# Edits to a nanobody directed at ribosomal protein eS17

The target is the archaeal small ribosomal subunit protein eS17.

Target sequence: MGKVRIAAVKKVSRELVARYPDKFSKNYEENKVALATLVDARTKRLRNRIVGYVTRLKIVEERRAAAPGEVGPEGPDDQA

Starting nanobody, numbered sequentially along the chain: QLQLVETGGGLVKPGGSLRLSCVVSGFTISSLGMAWVRQAPGKELEWVSSIFGSDGSTYYEDSVKGRFTISTDNAKNTLYLQMSSLKPEDTAVYYCARERIRVIYINEDHWGQGTQVTVSS

Predicted starting complex, target first:
């Protein structure tokens, strides 16, 4: 049960950032507000995990933009 | 009580134009994200475009950028998709919906009946 939900969290989060790159930031609380109407998750826990992963994706993205030649290909990984 | 009614589809030649409409009742679209999705025969649902009432921002799937325009008329609670330079690969049933996480939790999302767009080459 948890493994399936984690993989779905990552998939949805990557899709959201790809689709709406300018709606999210490195700030968890800003992203929580931005996702409030986009995420209709069964539980608050699942929604907050999506918010957390979106935030991680944006942090990695900005680190890559700041140092474009130095970032490895990993990006956000499966480490939760 | 909640209803989304899509209209404006039809048969059109390549290069043609159509405007789809989605009249919404039961909730106010101006405070929400709204989307157009489509399903070609034998294919999965595909996101086409979104508009967010909170800031007026619009987003498009890459294959429709520059050809399709999403808009709203908040006074009529109506969502539009202006389609131009239509191609055979745009052939699909088009649905409007509230923009949500569709991969995990579509169970409670509703779309209307959809409107068929056929672009015959």
């Amino acid at each position: 049960m948890g493994k399936v939900r984690i993989a779905a969290v990552k998939k949805v989060s990557r899709e959201l950032v790809a689709r709406y790159p300018d709606k999210f930031s490195k700030n968890y609380e800003e992203n929580k507000v931005a996702l409030a109407t986009l995420v209709d998750a069964r539980t608050k826990r699942l929604r907050n995990r999506i918010v957390g992963y979106v935030t991680r994706l944006k942090i990695v993205e900005e680190r890559r933009a700041a140092a474009p030649g130095e970032v490895g290909p990993e990006g956000p990984d499966d480490q939760a | 009580q909640l209803q989304l009614v899509e209209t404006g589809g039809g048969l059109v030649k390549p290069g043609g134009s159509l405007r789809l409409s989605c009249v919404v009742s039961g909730f106010t679209i101006s405070s929400l994200g709204m989307a157009w999705v489509r399903q070609a025969p034998g294919k999965e649902l595909e996101w086409v475009s979104s508009i967010f009432g909170s800031d007026g921002s619009t987003y498009y799937e890459d294959s429709v950028k520059g050809r399709f325009t999403i808009s709203t008329d908040n006074a009529k609670n109506t969502l539009y998709l202006q389609m131009s330079s239509l191609k055979p690969e745009d052939t699909a049933v088009y649905y409007c919906a509230r923009e949500r996480i569709r991969v995990i939790y579509i169970n409670e999302d509703h779309w209307g009946q959809g409107t068929q767009v056929t672009v015959s080459s």

Every structure and every effect on binding described here comes from computation, with designs compared by an interface score and not by experiment.

## Tyrosine in place of Glu108

The first mutant puts tyrosine in place of the nanobody's Glu108, a CDR3 residue with no lasting target contact. It is predicted to bind more weakly, so the starting sequence remains the working design. The mutant cannot be placed reliably on the target, and contacts do not explain the loss.

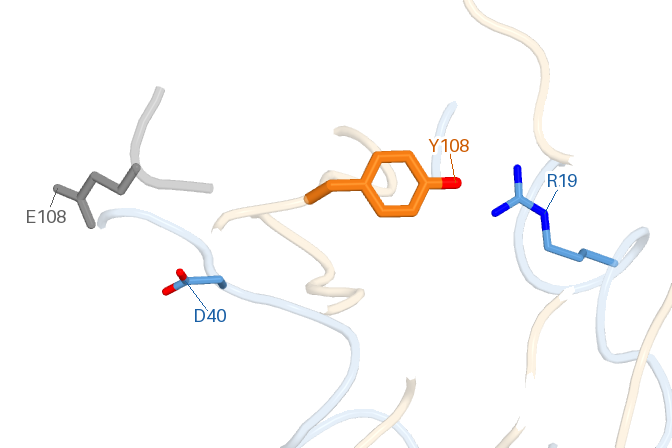
Tyrosine (orange) in place of Glu108 (gray), with target Arg19 and Asp40 (blue) and the mutant laid onto the earlier design's pose. Here and below, any dashes link polar atoms that lie close in one sampled model; the discussion ignores those that don't recur across predictions.

## Valine in place of Ile29, glycine in place of Ile104 and arginine in place of Tyr105

Valine replaces Ile29, which lies off the interface in CDR1. In CDR3, glycine replaces Ile104, which touches target Ala8, and arginine replaces Tyr105, which rests against target Arg42 and Leu46. Predicted binding is stronger, and all three edits enter the working design.

Arg105 forms a salt bridge with target Asp40, while Gly104 only grazes the surface. The nanobody's Val103 gains a backbone hydrogen bond with target Arg42, although its Ser57 loses a bond to target Lys23. Glycine's flexibility may let the backbones pair, but this mutant isolates no single edit.

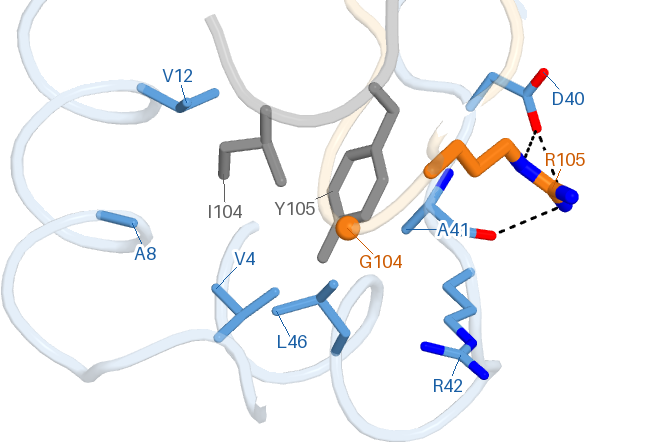
Arginine in place of Tyr105 and glycine in place of Ile104, with target Val4, Ala8, Val12, Asp40, Ala41, Arg42 and Leu46.

## Tyrosine in place of Arg105

Tyrosine returns in place of Arg105, which pairs with target Asp40 and touches target Arg42. The mutant is far superior by the score and becomes the working design. Tyr105 now hydrogen-bonds to Asp40 and lies across the target from Asp40 through Ala41 to Arg42, a stretch that apparently prefers a polar ring to a flexible cation. The previous gain therefore probably comes from Val29, Gly104 or both.

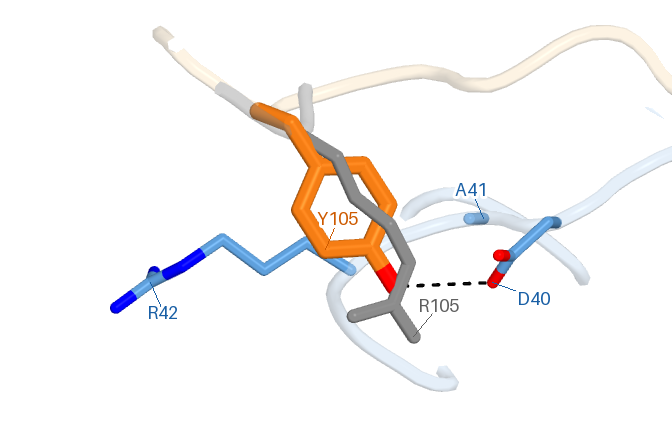
Tyrosine in place of Arg105, with target Asp40, Ala41 and Arg42.

## Tyrosine in place of Ile101

Ile101 in CDR3 touches the target's helical Val12 and Leu16, and its backbone bonds to those of target Leu38 and Asp40. With tyrosine in its place, predicted binding is essentially unchanged, and isoleucine stays. The tyrosine keeps these contacts, reaches target Glu15 and hydrogen-bonds to target Arg19. The interactions common to both residues seem to matter more than the additions.

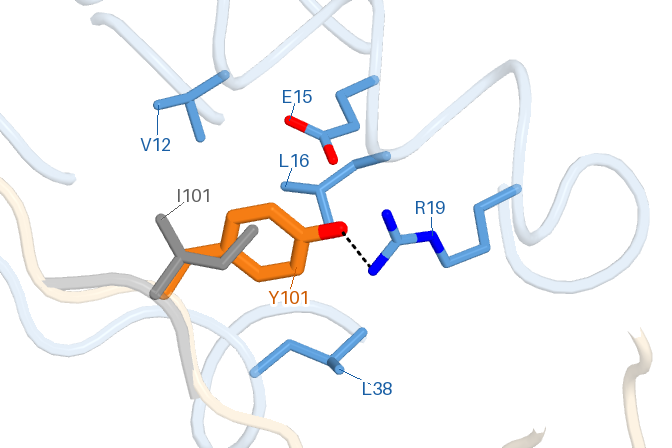
Tyrosine in place of Ile101, with target Val12, Glu15, Leu16, Arg19 and Leu38.

## Asparagine in place of Arg100

This edit puts asparagine in place of Arg100, which lies against target Asp40. The mutant is inferior by the score and is set aside. Asn100 hydrogen-bonds to the backbone of Asp40, which may be poor compensation for the lost packing.

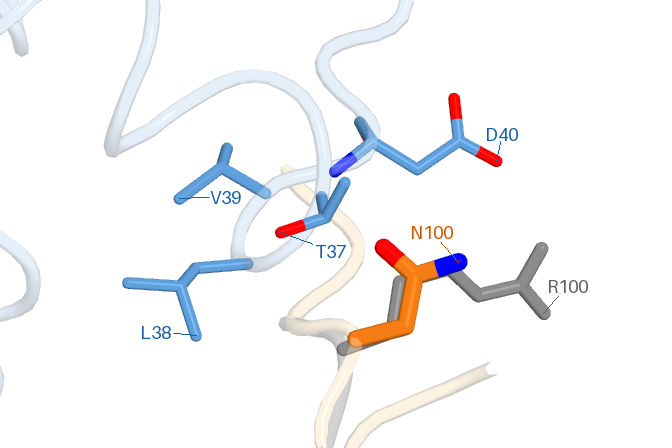
Asparagine in place of Arg100, with target Thr37, Leu38, Val39 and Asp40.

## Isoleucine in place of Tyr105

Isoleucine takes the place of Tyr105, which covers target Asp40 to Arg42 and hydrogen-bonds to Asp40. Predicted binding is much weaker, so tyrosine remains. Ile105 touches the same residues without the hydrogen bond, and the nanobody's Arg102 loses contact with Asp40. A branched aliphatic group appears to be a poor substitute for the flat, polar ring.

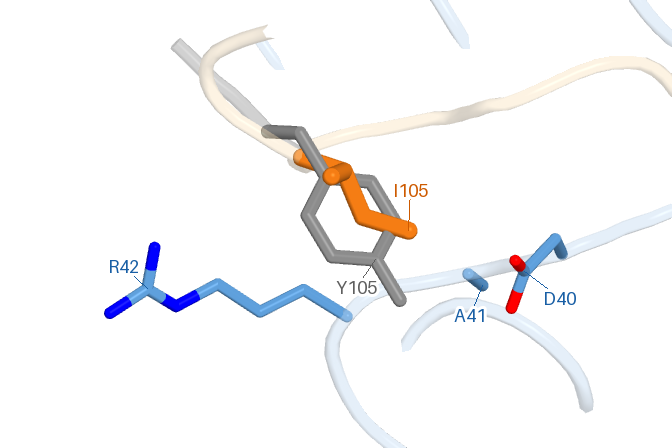
Isoleucine in place of Tyr105, with target Asp40, Ala41 and Arg42.

## Aspartate in place of Phe52, glutamine in place of Glu99 and tyrosine in place of Val103

Aspartate replaces CDR2's Phe52, which sits against target Tyr20, Lys23 and Leu38. Glutamine replaces Glu99, which forms a salt bridge with target Arg19 and a hydrogen bond with Tyr20. Tyrosine replaces Val103, which touches target Val12 and Ile50 and pairs with the target backbone at Asp40 and Arg42. The combination is predicted to bind far more weakly and is not kept.

The nanobody shifts on the target. Asp52 pairs with Lys23 but leaves Tyr20 and Leu38, Gln99 lacks the bridge to Arg19, and Tyr103 merely brushes target Ala8. New polar contacts seem not to repay these losses, though each edit's share is unknown.

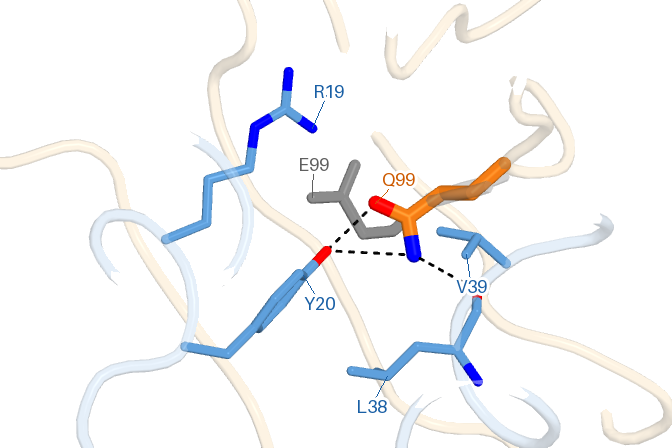
Glutamine in place of Glu99, with target Arg19, Tyr20, Leu38 and Val39.

## Aspartate in place of Tyr105

Here aspartate stands in place of Tyr105, the ring spanning target Asp40 to Arg42. By the score the mutant is far inferior, and it is dropped. Asp105 retains only a glancing contact with Arg42. It is probably too short to cover the patch, and Asp40 may repel it.

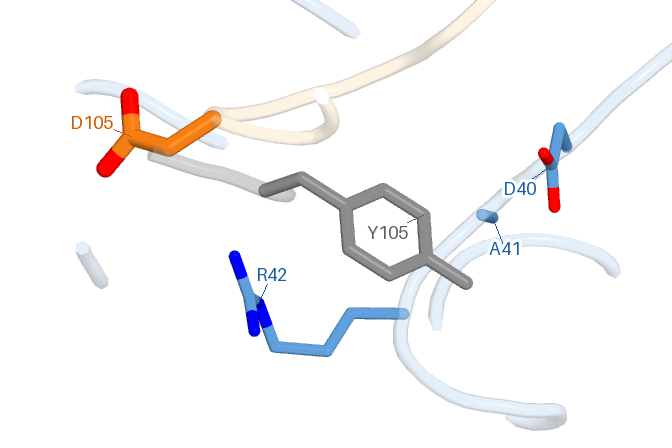
Aspartate in place of Tyr105, with target Asp40, Ala41 and Arg42.

## Tryptophan in place of Tyr105

Tryptophan in place of Tyr105 offers a larger ring to target Asp40, Ala41 and Arg42. Predicted binding is weaker, leaving the working design as it is. Trp105 touches Asp40 and Arg42 and bonds to the backbone of Asp40, but misses Ala41, suggesting that the indole fits less closely.

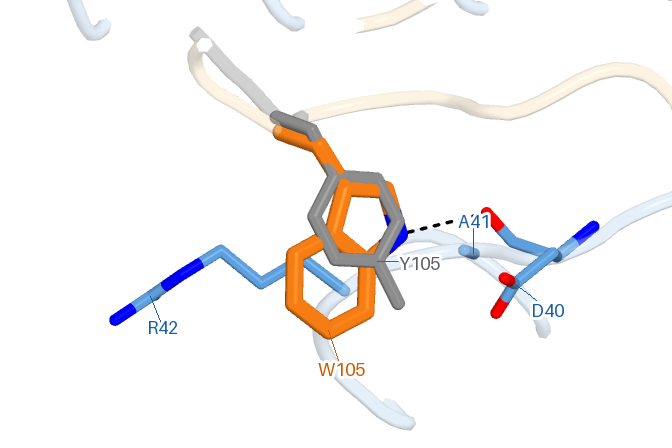
Tryptophan in place of Tyr105, with target Asp40, Ala41 and Arg42.

## Phenylalanine in place of Tyr105

Phenylalanine in place of Tyr105 removes only the hydroxyl from a residue that hydrogen-bonds to target Asp40. This mutant is predicted to bind more weakly and is not carried forward. The ring still covers target Asp40, Ala41 and Arg42, so the missing hydrogen bond is the likely cost.

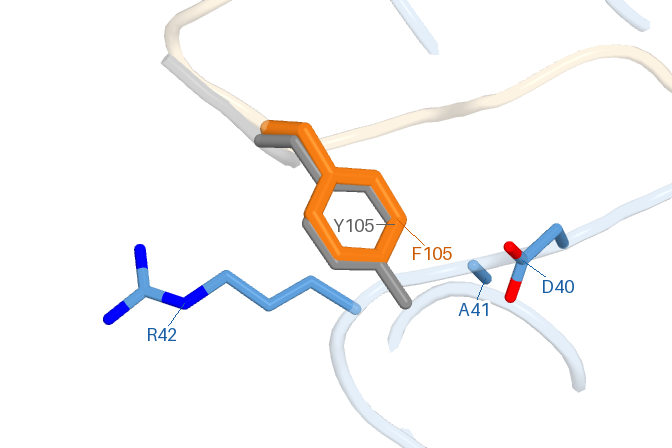
Phenylalanine in place of Tyr105, with target Asp40, Ala41 and Arg42.

## Tyrosine in place of Glu99

Tyrosine goes in place of Glu99, the partner of target Arg19 and Tyr20. The result is far inferior by the score, and glutamate is retained. No dependable pose emerges, so lost charge pairing and crowding by the ring are only possible causes.

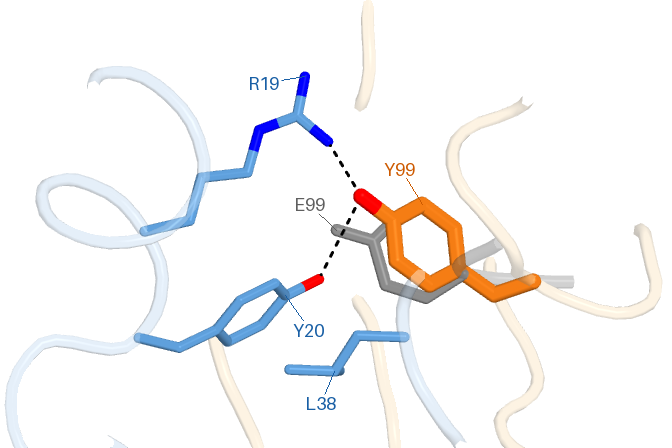
Tyrosine in place of Glu99, with target Arg19, Tyr20 and Leu38.

## Tyrosine in place of Gly104

The nanobody's Gly104 skims target Arg42 and Leu46. With tyrosine in its place, predicted binding is much weaker, and glycine stays. Tyr104 finds no stable partner, Val103 loses its backbone bond to Arg42, and Tyr105 leaves target Ala41. Since the starting design with isoleucine also lacks both contacts, glycine probably permits a loop shape that seats its neighbours.

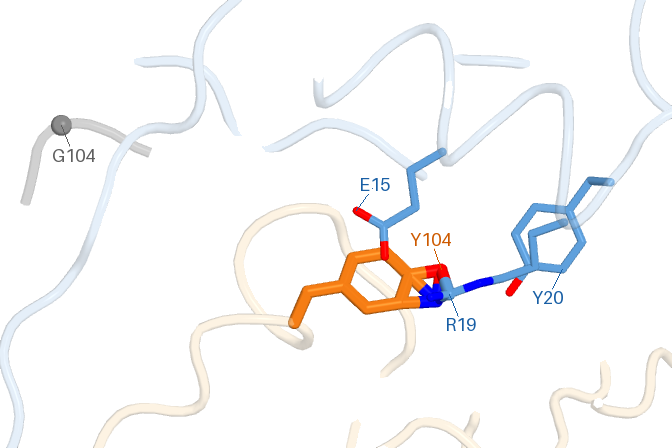
Tyrosine in place of Gly104, with target Glu15, Arg19 and Tyr20 and the old binder laid onto the new pose.

## Valine in place of Ser50, tyrosine in place of Glu99 and glutamine in place of Tyr105

Valine replaces Ser50 and tyrosine replaces Glu99, both hydrogen-bond partners of target Tyr20, while glutamine replaces Tyr105 beside target Asp40. The mutant is predicted to bind far more weakly and is discarded. Its placement is too uncertain for contacts to be read. Tyr99 alone causes a large loss, so little can be concluded about the other edits.

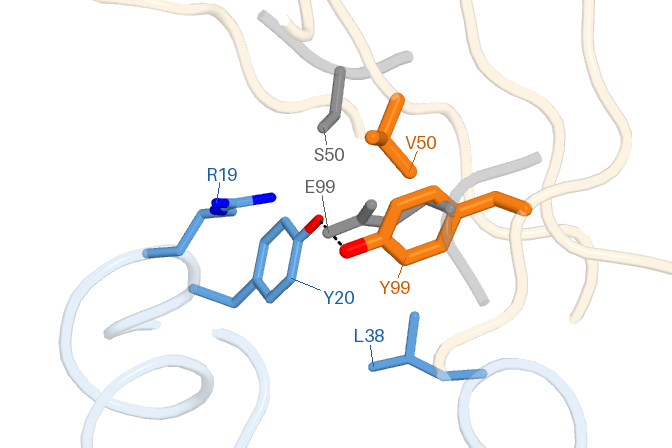
Tyrosine in place of Glu99 and valine in place of Ser50, with target Arg19, Tyr20 and Leu38.

## Valine in place of Arg100

Valine in place of Arg100 removes a positive charge next to target Asp40. The two designs are about level by the score, and arginine remains. Val100 still rests against Asp40. Taken with the asparagine mutant, this suggests that packing matters more here than charge.

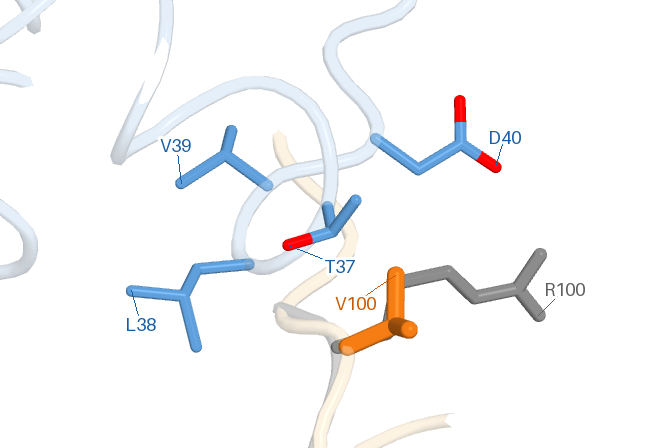
Valine in place of Arg100, with target Thr37, Leu38, Val39 and Asp40.

## Leucine in place of Phe52

Leucine takes the place of Phe52, whose ring meets target Tyr20, Lys23 and Leu38. Predicted binding is far weaker, so phenylalanine is kept. Leu52 no longer reaches Tyr20, the nanobody's Glu99 loses its salt bridge with target Arg19, and its Ile101 trades target Val12 for Arg19. The ring's contact with Tyr20 may help hold the surrounding interface in position.

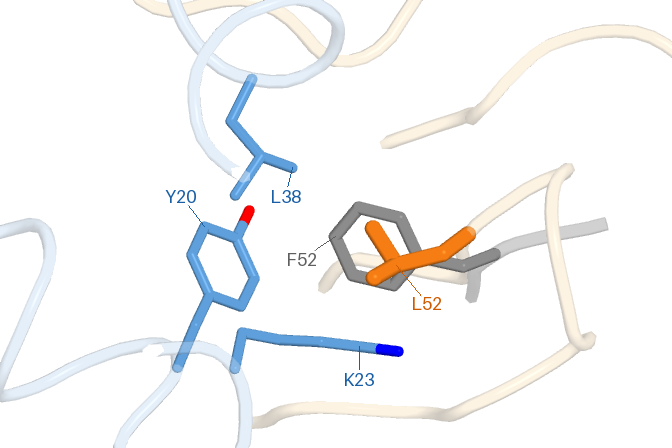
Leucine in place of Phe52, with target Tyr20, Lys23 and Leu38.

## Asparagine in place of Gly33

Asparagine goes in place of Gly33, a CDR1 residue without a persistent target contact. The mutant is predicted to bind more tightly and becomes the working design. Asn33 hydrogen-bonds to both the side chain and the backbone of target Thr37. An amide can donate and accept hydrogen bonds, which probably suits this polar site.

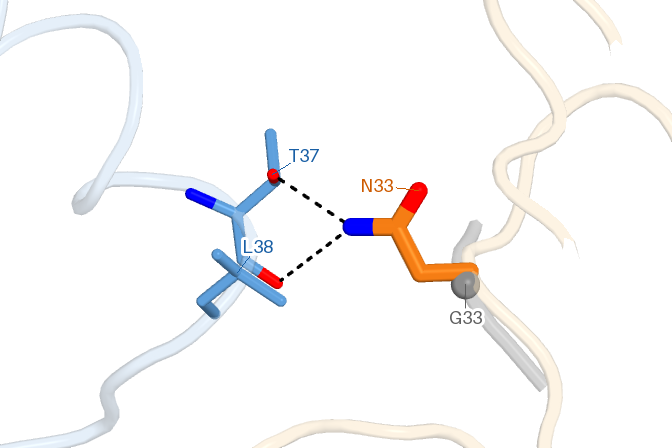
Asparagine in place of Gly33, with target Thr37 and Leu38.

## Leucine in place of Arg102, glycine in place of Val103 and arginine in place of Tyr105

Leucine replaces Arg102, which now only grazes target Asp40. Glycine replaces Val103, which touches target Val12 and Ile50, and arginine replaces Tyr105 over target Asp40 to Arg42. The mutant is far inferior by the score, and none of its edits is kept.

The binding pose moves, Leu102 and Gly103 hold no contact, and Arg105 only brushes target Val12 and Glu15. The nanobody's Ser50 also loses its bond to target Tyr20. Lost packing and backbone pairing in CDR3 plausibly contribute, but the edits cannot be separated.

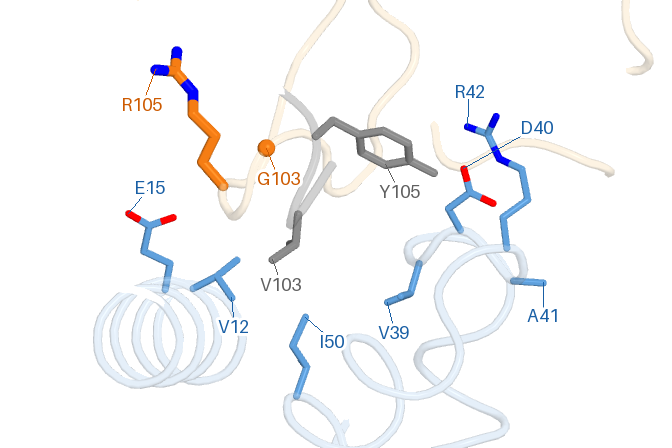
Glycine in place of Val103 and arginine in place of Tyr105, with target Val12, Glu15, Val39, Asp40, Ala41, Arg42 and Ile50.

## Asparagine in place of Tyr105

Asparagine in place of Tyr105 puts a small amide where the ring covers target Asp40 to Arg42. Predicted binding is weaker, and tyrosine stays. Asn105 makes no lasting contact, presumably for lack of reach. The contacts do not explain why the penalty is milder than for isoleucine, although the working design differs between those comparisons.

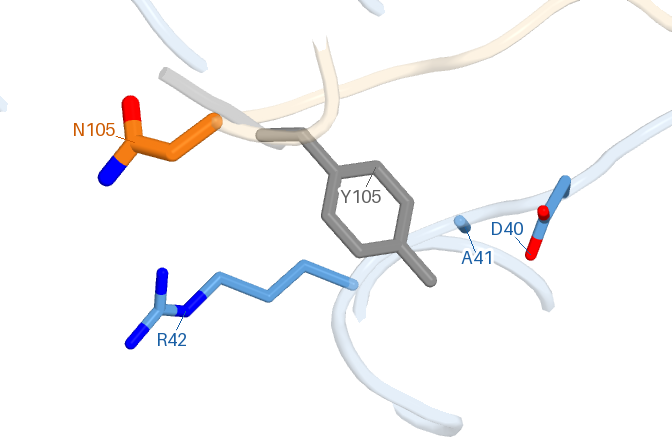
Asparagine in place of Tyr105, with target Asp40, Ala41 and Arg42.

## The resulting design

The best design overall has valine in place of Ile29, asparagine in place of Gly33 and glycine in place of Ile104. Its interface is modelled with confidence, and it is predicted to bind far more tightly than the starting nanobody.

Final sequence: QLQLVETGGGLVKPGGSLRLSCVVSGFTVSSLNMAWVRQAPGKELEWVSSIFGSDGSTYYEDSVKGRFTISTDNAKNTLYLQMSSLKPEDTAVYYCARERIRVGYINEDHWGQGTQVTVSS

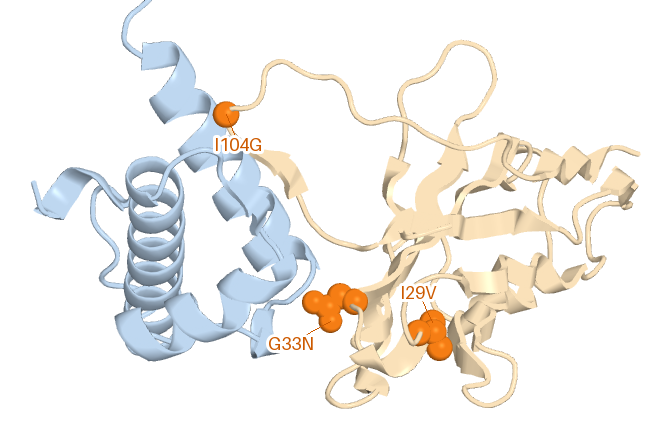
The whole final complex, with the target pale blue, the nanobody pale orange and the side chains that differ from the start as orange spheres.

## What the predictions favor

Along target residues 38 to 42, the predictions favor a CDR3 that pairs its backbone with the target's through positions 101 and 103, whose side chains cover target Val12, Leu16 and Ile50. Isoleucine or tyrosine serves at 101, while valine at 103 is varied only alongside other edits. Glycine is preferred at 104, apparently for loop shape, and tyrosine at 105 outranks every alternative tried. Position 100 accepts arginine or valine, either of which lies against target Asp40.

Around target Arg19, Tyr20 and Lys23, they favor an aromatic Phe52 and an acidic Glu99, accompanied by contacts from the nanobody's Trp47, Ser50, Asp55, Ser57 and Tyr59. Asparagine at 33 adds hydrogen bonds to target Thr37.

The predictions weigh most heavily against tyrosine at nanobody positions 99 and 104, leucine at 52, and isoleucine, aspartate or arginine at 105. Asparagine at 100 and tyrosine at 108 are also disfavored.